Interviewer: What chemical problem does this site pose?

Designer: The target, a resolvase/invertase-type recombinase catalytic domain-containing protein from Vibrionaceae, mixes exposed hydrophobic side chains with charges of both signs. A binder has to cover the former while accommodating the latter. The structures here are predicted, and every binding verdict is computed from their interfaces rather than measured.

Interviewer: The target sequence is: MKRIGFVLLDQDREMQSYELNKAGCNAVIESLCIDDAIEQLSEGDVLVLWRMDKLAQSVEELKPKLDRVQGCGACLELIFEGLNTCDDGEWLSQLIEVVNKL

The starting antibody Fv is: VH: DVQLQESGPSLVKPSQTLSLTCSVTGDSVKNIALSWIRKFPGNRLEYMGYVIGEEDPYYNPSLKSRISITRDTSKNQYYLDLNSVTTEDTATYYCANISNDYWGQGTLVTVSA VL: DIVLTQSPATLSVTPGNSVSLSCRASQSIFFRVHWYQQKSHESPRLLIKAWLFLQSGIPSRFSGSGSGTDFTLSINSVETEDFGMYFCQQDELDPSTFGGGTKLEIK

This is the structural model for those sequences.
């Protein structure tokens, strides 16, 4: 199980790096595109983000990104929101359902 | 368990500098991104600024020329300085962590001649 | 700056009834709305982060909804401890800003 942190190269780079360093990650990927981090996920890995808006910037983008993380068999950890889908395997599916109803 | 507590004068004269302290217990200020928020009479809240670790602070542009947020790691404290105050700066001042999960109790500062 | 407009300014309700509090943003804030409760002589208490994430220790009768510019805090079956001020906040665009608040009071 690897904890892969992602830092989106935007105006919040410093806050993301700060929070991910506190959370502890096996690797931290900094990129303009989260797909670079998602591509590194294997089953049982954890994608660690500061906030949900670093996963996607619109509802249309959010749905496929969540589906890709789930499809890899990976967990999602959102530091700001306090979400950790490793602890509740159904939570990622539930979040996807809520987003699909938007 | 992290606790925040504001302290400082309750009365400041116009044109002076308002200086407040946020004392942190339960963790090091190195591990806490801290913000200052104030509440005016009439229940209006204003986000004043924040500091992340050793990074430069962010200040609300409405306050930028007057505000300073600093820290002292040896005392485990954050500080707020607001220069050239007027009666419009009368408010309850809060320190809180950056995600606003936990707040100090607040301190009322009255600016009056 | 992004302006958040909360309505109504005051909401009178008999305990046991359900209410909805509105927060409208002057431009899209995606999901970046947070909701706080503040009772007299207390500090603000974070209820909901980032749209729908209920904070630990907050009763499940509280929920958040909406998107874009229109957001709602719902309280299902209001209890006597729920009376007080409610604020929304955005942190999509600096500076972070707060709404003007809704006072929830007993009818």
């Amino acid at each position: 199980m690897k904890r892969i942190g992602f830092v989106l190269l935007d105006q919040d780079r410093e806050m993301q790096s700060y929070e991910l360093n506190k959370a502890g990650c096996n690797a931290v990927i900094e990129s303009l595109c989260i797909d670079d981090a998602i591509e590194q996920l294997s089953e049982g890995d954890v994608l660690v983000l500061w906030r949900m808006d670093k996963l996607a910037q619109s509802v249309e983008e959010l749905k496929p990104k969540l589906d890709r993380v789930q499809g890899c068999g990976a967990c999602l950890e959102l530091i700001f929101e306090g979400l950790n889908t490793c602890d509740d395997g159904e939570w990622l599916s539930q979040l996807i359902e809520v987003v699909n109803k938007l | 368990d992290v606790q925040l507590q504001e302290s400082g004068p309750s009365l400041v004269k116009p044109s002076q500098t308002l200086s407040l302290t946020c004392s942190v217990t339960g963790d090091s200020v190195k591990n806490i991104a801290l913000s200052w928020i104030r509440k005016f009479p009439g229940n209006r809240l204003e986000y004043m600024g924040y500091v992340i670790g050793e990074e430069d602070p962010y200040y609300n542009p409405s306050l930028k020329s007057r505000i300073s947020i600093t820290r002292d790691t040896s005392k485990n404290q954050y500080y707020l300085d607001l220069n050239s105050v007027t009666t419009e700066d009368t408010a309850t001042y809060y320190c809180a962590n950056i995600s606003n999960d936990y707040w100090g109790q607040g301190t009322l500062v009255t600016v009056s001649a | 700056d992004i302006v958040l407009t909360q309505s109504p300014a005051t909401l009178s309700v008999t305990p046991g009834n359900s209410v909805s509090l509105s927060c409208r943003a002057s431009q899209s804030i995606f999901f970046r709305v947070h909701w706080y409760q503040q009772k007299s002589h207390e500090s603000p208490r974070l209820l909901i982060k980032a749209w729908l994430f209920l904070q630990s220790g907050i009763p499940s009768r509280f929920s958040g909804s909406g998107s874009g510019t229109d957001f709602t805090l719902s309280i299902n079956s209001v209890e006597t401890e729920d009376f007080g001020m409610y604020f929304c906040q955005q942190d999509e665009l600096d500076p972070s800003t707060f709404g003007g608040g809704t006072k929830l009071e007993i009818k």

Numbering runs sequentially along each chain. Binder residues carry VH or VL, and all others are the target's. What does the first trial, VH Tyr50→Ser, do?

Designer: This CDR-H2 tyrosine only grazes Met15, yet the substitution is expected to hurt. Serine makes no steady contact. So small a loss explains little, though the ring may support neighbouring residues.

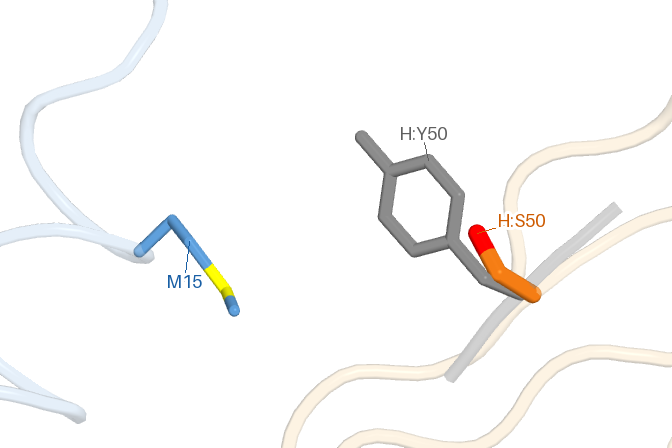
VH Tyr50→Ser near Met15, with the old side chain gray, the new one orange and target residues blue. Throughout, dashed lines are the polar contacts of just the one model drawn; the text counts only contacts that most of the models share.

Interviewer: And VH Lys30→Asp?

Designer: The CDR-H1 lysine forms a backbone hydrogen bond to Tyr18. Predicted binding is about unchanged, so the starting design remains the incumbent, our best so far. Aspartate just brushes Tyr18, and the charge here seems to matter little.

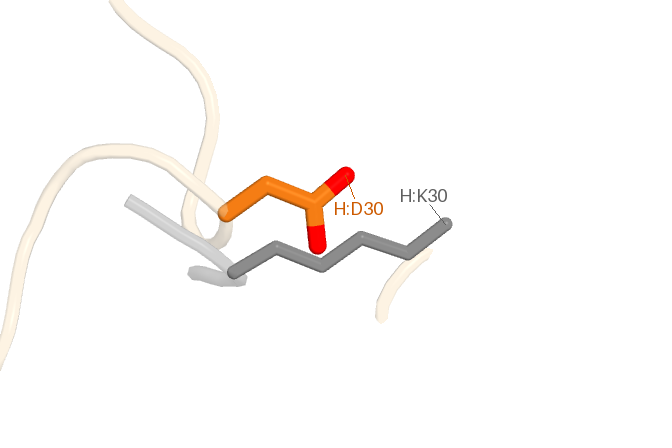
VH Lys30→Asp, with no target residue near enough to draw.

Interviewer: What about VH Ile32→Pro and Gly53→Ile with VL Arg32→Ser and His34→Tyr?

Designer: Both VH residues meet Tyr18, VL Arg32 forms salt bridges with Asp53 and Glu81, and VL His34 rests on Phe80. The predicted effect is strongly negative. No reliable pose emerges, and no single substitution can be blamed.

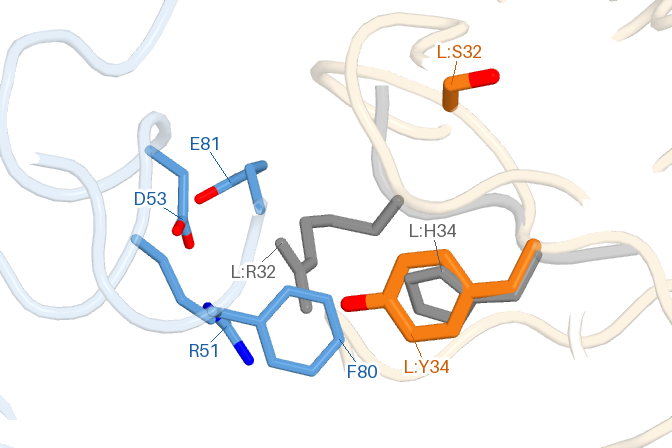
VL Arg32→Ser and His34→Tyr, overlaid on the earlier pose beside Arg51, Asp53, Phe80 and Glu81.

Interviewer: How does VL Glu92→Lys fare?

Designer: This CDR-L3 glutamate sits near the like-charged Asp53. The variant is predicted to bind better and becomes the incumbent. Lysine only skims Gln11, Asp53 and Gln57, so relief of repulsion is the likely reason. VL Arg32 also trades its Glu81 salt bridge for one with Asp12.

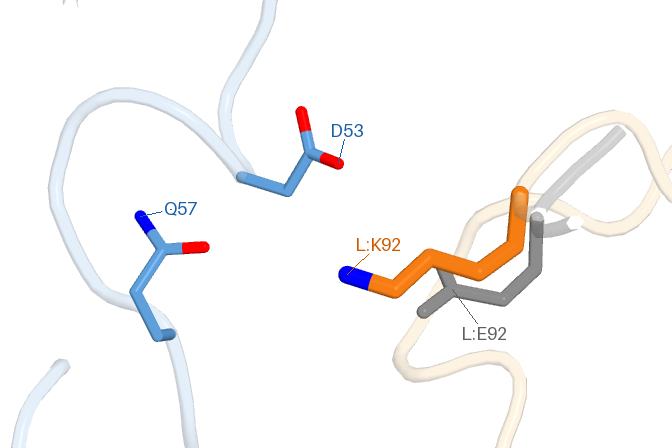
VL Glu92→Lys beside Asp53 and Gln57.

Interviewer: Suppose VH Lys30→Glu joins VL Phe30→Leu, Phe53→Tyr and Asp91→Tyr.

Designer: VH Lys30 bonds to Tyr18, VL Phe30 covers Asp53 and Ala56 through Val59, VL Phe53 touches Glu81, and VL Asp91 pairs with Arg51. The combination is expected to hurt badly. The model finds no convincing placement, leaving the cause open.

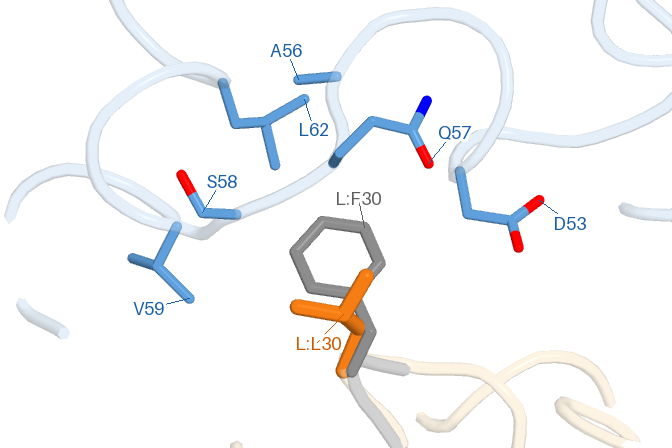
VL Phe30→Leu, overlaid on the earlier pose near Asp53, Ala56 through Val59, and Leu62.

Interviewer: What does VL Arg32→Gly do alone?

Designer: The CDR-L1 arginine bridges to Asp12 and Asp53 and lies against Trp50 and Arg51, close to the positive charges of Arg51 and Lys54. The predicted effect is negative. Glycine holds no steady contact, and VL Phe31 slips off Val59 and Leu102. Removing the whole side chain probably leaves a gap and loosens the loop.

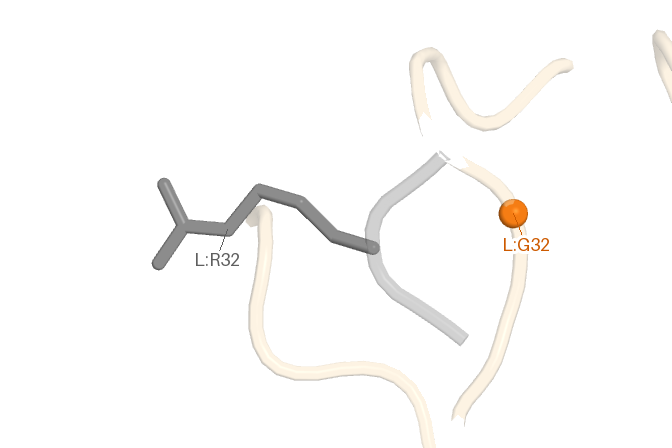
VL Arg32→Gly, with the old binder overlaid on the new pose and no target residue close enough to draw.

Interviewer: And VL Asp91→Tyr by itself?

Designer: The aspartate, in CDR-L3, makes a salt bridge with Arg51. This variant is predicted to bind worse. Tyrosine leans on Arg51 and Phe80, but that packing apparently cannot replace the charge pair.

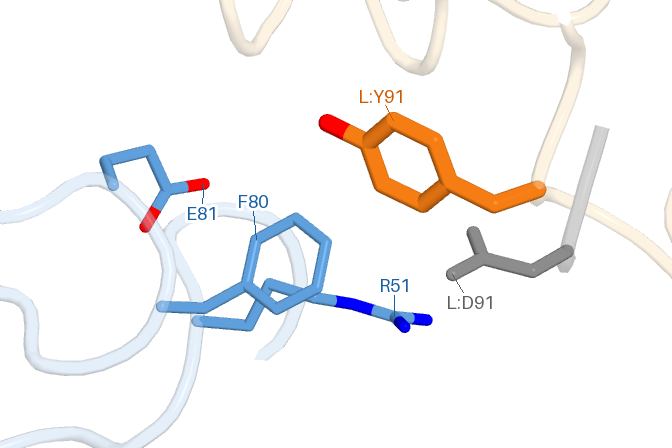
VL Asp91→Tyr among Arg51, Phe80 and Glu81.

Interviewer: What about VL Asp91→Ile?

Designer: The same salt bridge is at stake, and the substitution is expected to hurt severely. There is no dependable pose to inspect. Both neutral replacements do poorly, suggesting that Arg51 wants an acidic partner.

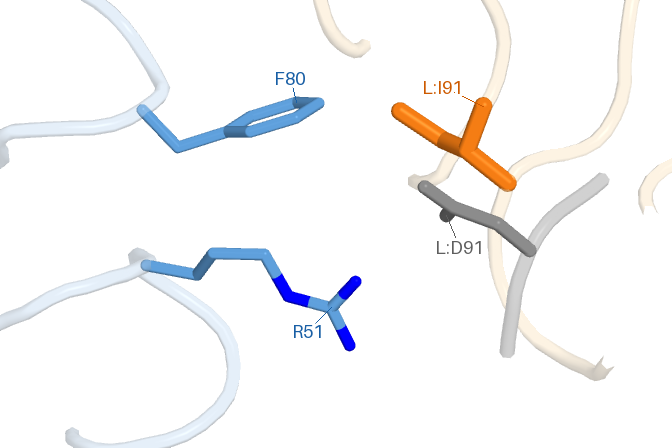
VL Asp91→Ile beside Arg51 and Phe80.

Interviewer: How about VL Phe30→Gly?

Designer: This CDR-L1 ring spreads across Asp53, Ala56, Gln57, Ser58 and Val59. The predicted effect is sharply negative. Glycine scarcely reaches Gln57, and although neighbours shift toward the patch, they seem unable to replace the ring's broad surface.

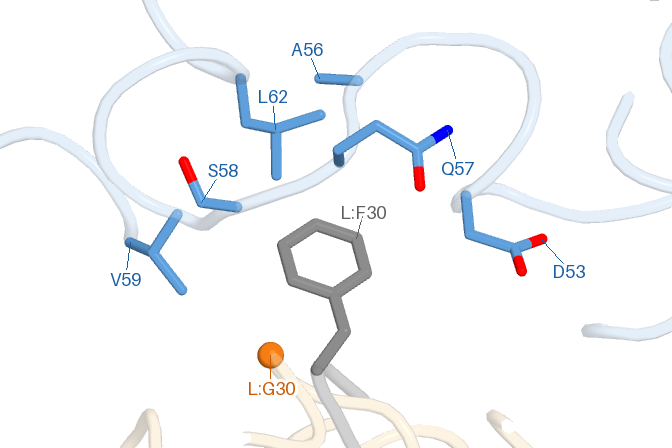
VL Phe30→Gly facing Asp53, Ala56 through Val59, and Leu62.

Interviewer: Next comes VH Ser99→Val with VL Phe30→Leu, Arg32→Ala and Leu52→Ala.

Designer: VH Ser99 touches Phe80, VL Phe30 and Arg32 flank Asp53, and VL Leu52 grazes Val98. The set is expected to hurt. VH Val99 meets Trp50, VL Leu30 misses Ala56 and Gln57, and the alanines contribute little. Thinner packing overall is a plausible cause.

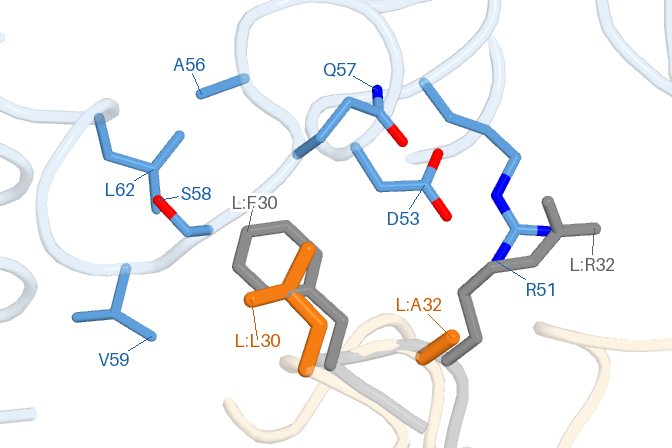
VL Phe30→Leu and Arg32→Ala near Arg51, Asp53 and Ala56 through Val59.

Interviewer: And VH Asn31→His, Gly53→Ile and Ser99→Ile with VL Asp91→Ile?

Designer: VH Asn31 makes backbone hydrogen bonds to Tyr18 and Lys22, VH Gly53 skims Tyr18, VH Ser99 meets Phe80, and VL Asp91 pairs with Arg51. The variant is predicted to bind far worse, with no trustworthy pose. VL Asp91→Ile does that alone, so we learn little about the others.

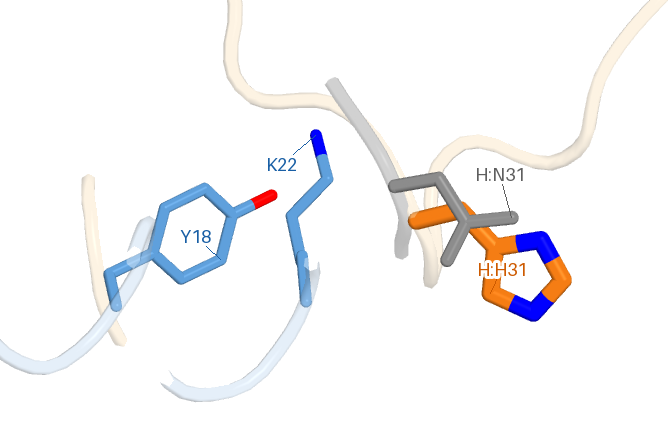
VH Asn31→His, overlaid on the earlier pose by Tyr18 and Lys22.

Interviewer: What about VH Ile52→Phe with VL Phe31→Leu, Arg32→Val and Leu52→Phe?

Designer: VH Ile52 lies on Met15 and Tyr18, and VL Phe31 on Met52, Val59 and Leu102. VL Arg32 bridges to Asp12 and Asp53, while VL Leu52 brushes Val98. The predicted effect is positive, and this becomes the incumbent.

VH Phe52 adds Glu14 to its contacts, VL Phe52 packs against Trp91 and Val98, and VL Leu31 keeps only Leu102. VL Val32 still touches Arg51 and Asp53, while VL Lys92 now forms a salt bridge with Asp53. Wider aromatic packing and less positive charge beside Arg51 may both contribute, but no substitution is isolated.

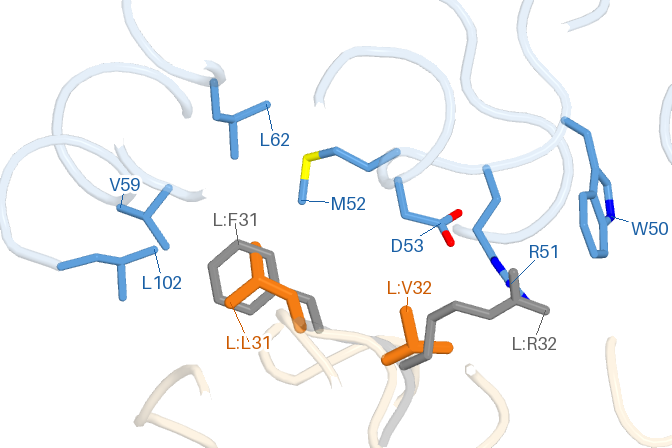
VL Arg32→Val and Phe31→Leu near Trp50 through Asp53, Val59, Leu62 and Leu102.

Interviewer: Then VH Gly53→Asp and Glu55→Gly with VL Phe53→Leu and Lys92→Glu?

Designer: VH Gly53 skims Tyr18, VH Glu55 abuts Glu14, VL Phe53 covers Met52, Glu81 and Leu83, and VL Lys92 pairs with Asp53. Together these are expected to hurt greatly. The new VH residues contribute little contact, VL Leu53 retains only Glu81, and VL Glu92 faces Asp53 despite a backbone bond to Gln11. Lost packing and renewed repulsion probably share the blame.

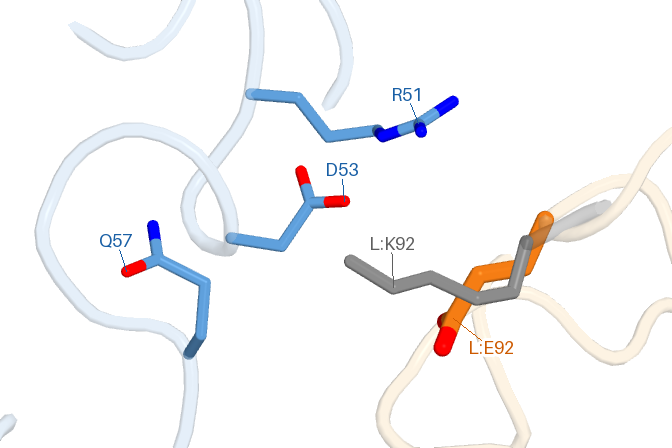
VL Lys92→Glu near Arg51, Asp53 and Gln57.

Interviewer: Consider VH Gly53→Gln with VL Phe30→Lys, Trp51→Gln and Leu93→Val.

Designer: VH Gly53 and VL Leu93 lightly touch Tyr18 and Gln11, respectively. VL Phe30 covers the Gln57 patch, and VL Trp51 lies on Met52, Val98 and Leu102. The variant is predicted to bind much worse. Its pose is uncertain, though swapping both rings for polar side chains is a likely burden.

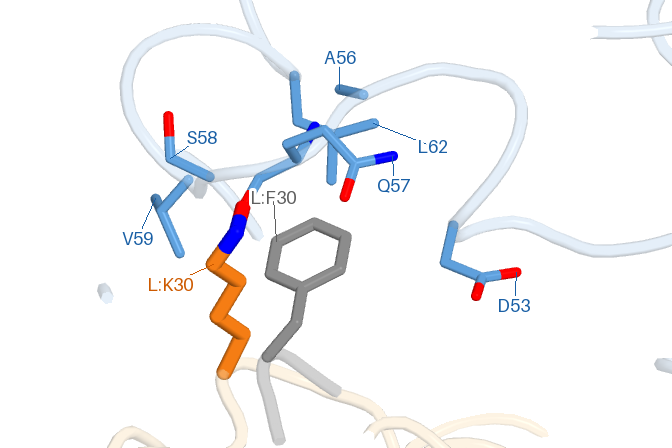
VL Phe30→Lys near Asp53, Ala56 through Val59, and Leu62.

Interviewer: And VL Phe30→Ser alone?

Designer: The ring still spans Asp53 and Ala56 through Val59. The predicted effect is heavily negative. Serine hydrogen-bonds to Gln57, including its backbone, but leaves the rest uncovered. As with glycine, lost surface seems decisive.

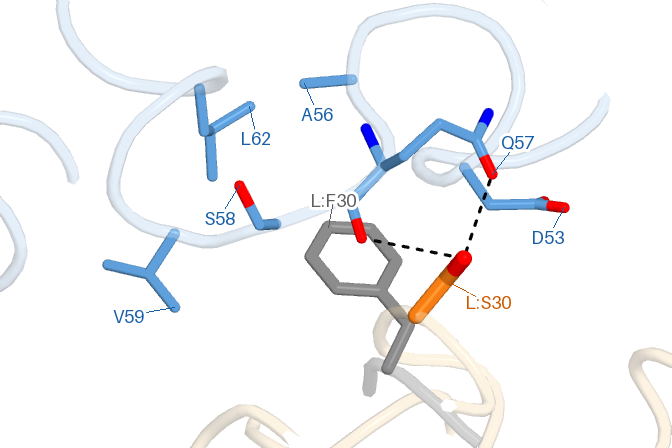
VL Phe30→Ser beside Asp53, Ala56 through Val59, and Leu62.

Interviewer: What of VH Lys30→Thr, Phe52→Leu and Glu55→Gly with VL Lys92→Glu?

Designer: VH Lys30 bonds to Tyr18, VH Phe52 covers Glu14, Met15 and Tyr18, VH Glu55 meets Glu14, and VL Lys92 pairs with Asp53. This design is predicted to bind worse. VH Thr30 and Leu52 preserve their contacts, while VH Gly55 loses touch. VL Glu92 again puts acid beside acid, the likeliest cause given the earlier single substitution there.

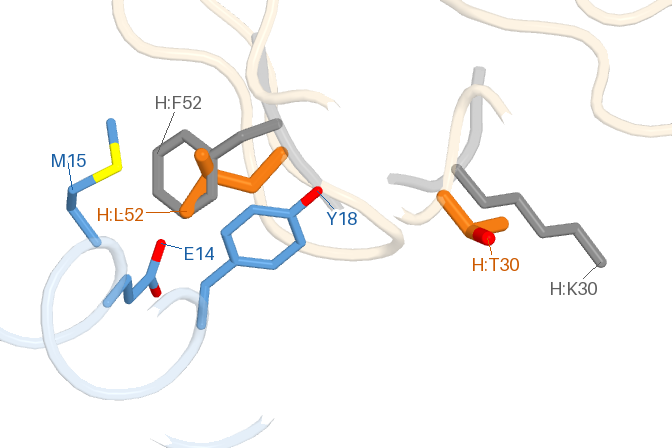
VH Phe52→Leu and Lys30→Thr near Glu14, Met15 and Tyr18.

Interviewer: And VH Ala33→Trp and Glu55→His with VL Phe30→Tyr and Phe52→Trp?

Designer: VH Ala33 grazes Met15 and Tyr18, VH Glu55 abuts Glu14, VL Phe30 covers its usual patch, and VL Phe52 meets Trp91 and Val98. The set is expected to hurt substantially. VH Trp33, VH His55 and VL Tyr30 gain hydrogen bonds to Tyr18, Glu14 and Ala56, respectively, and VL Trp52 extends to Gln94 and Leu95. However, CDR-H1 loses backbone bonds to Tyr18 and Lys22, perhaps because VH Trp33 displaces the loop.

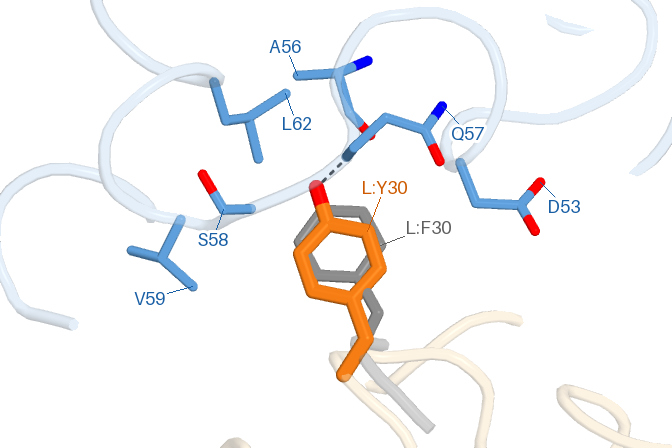
VL Phe30→Tyr against Asp53, Ala56 through Val59, and Leu62.

Interviewer: Which design comes out best overall?

Designer: The incumbent carrying VH Ile52→Phe and VL Phe31→Leu, Arg32→Val, Leu52→Phe and Glu92→Lys. It is predicted to bind far better than the start, with a confidently modelled interface.

Its sequence is: VH: DVQLQESGPSLVKPSQTLSLTCSVTGDSVKNIALSWIRKFPGNRLEYMGYVFGEEDPYYNPSLKSRISITRDTSKNQYYLDLNSVTTEDTATYYCANISNDYWGQGTLVTVSA VL: DIVLTQSPATLSVTPGNSVSLSCRASQSIFLVVHWYQQKSHESPRLLIKAWFFLQSGIPSRFSGSGSGTDFTLSINSVETEDFGMYFCQQDKLDPSTFGGGTKLEIK

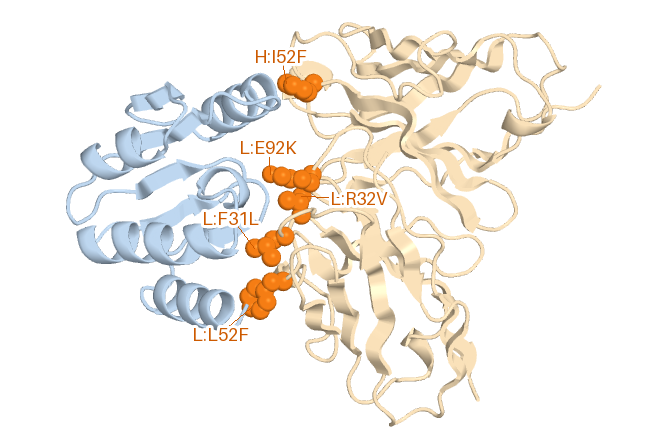
The final complex, with the target pale blue, the binder pale orange and the changed side chains as orange spheres.

Interviewer: So what does this target want from a binder?

Designer: The predictions favor a broad ring at VL Phe30 over Ala56 through Val59, an acid at VL Asp91 for Arg51, and lysine at VL position 92 near Asp53. They also favor keeping VH Tyr50 and some side chain at VL position 32, where valine serves in combination.

With less direct evidence, they favor aromatics at VL Trp51, Phe52 and Phe53 over the hydrophobic face around Met52, Trp91 and Val98, VH Phe52 against Met15 and Tyr18, and intact CDR-H1 backbone bonds to Tyr18 and Lys22. They argue against shrinking VL Phe30, replacing VL Asp91 with a bulky neutral residue, or returning an acid to VL position 92.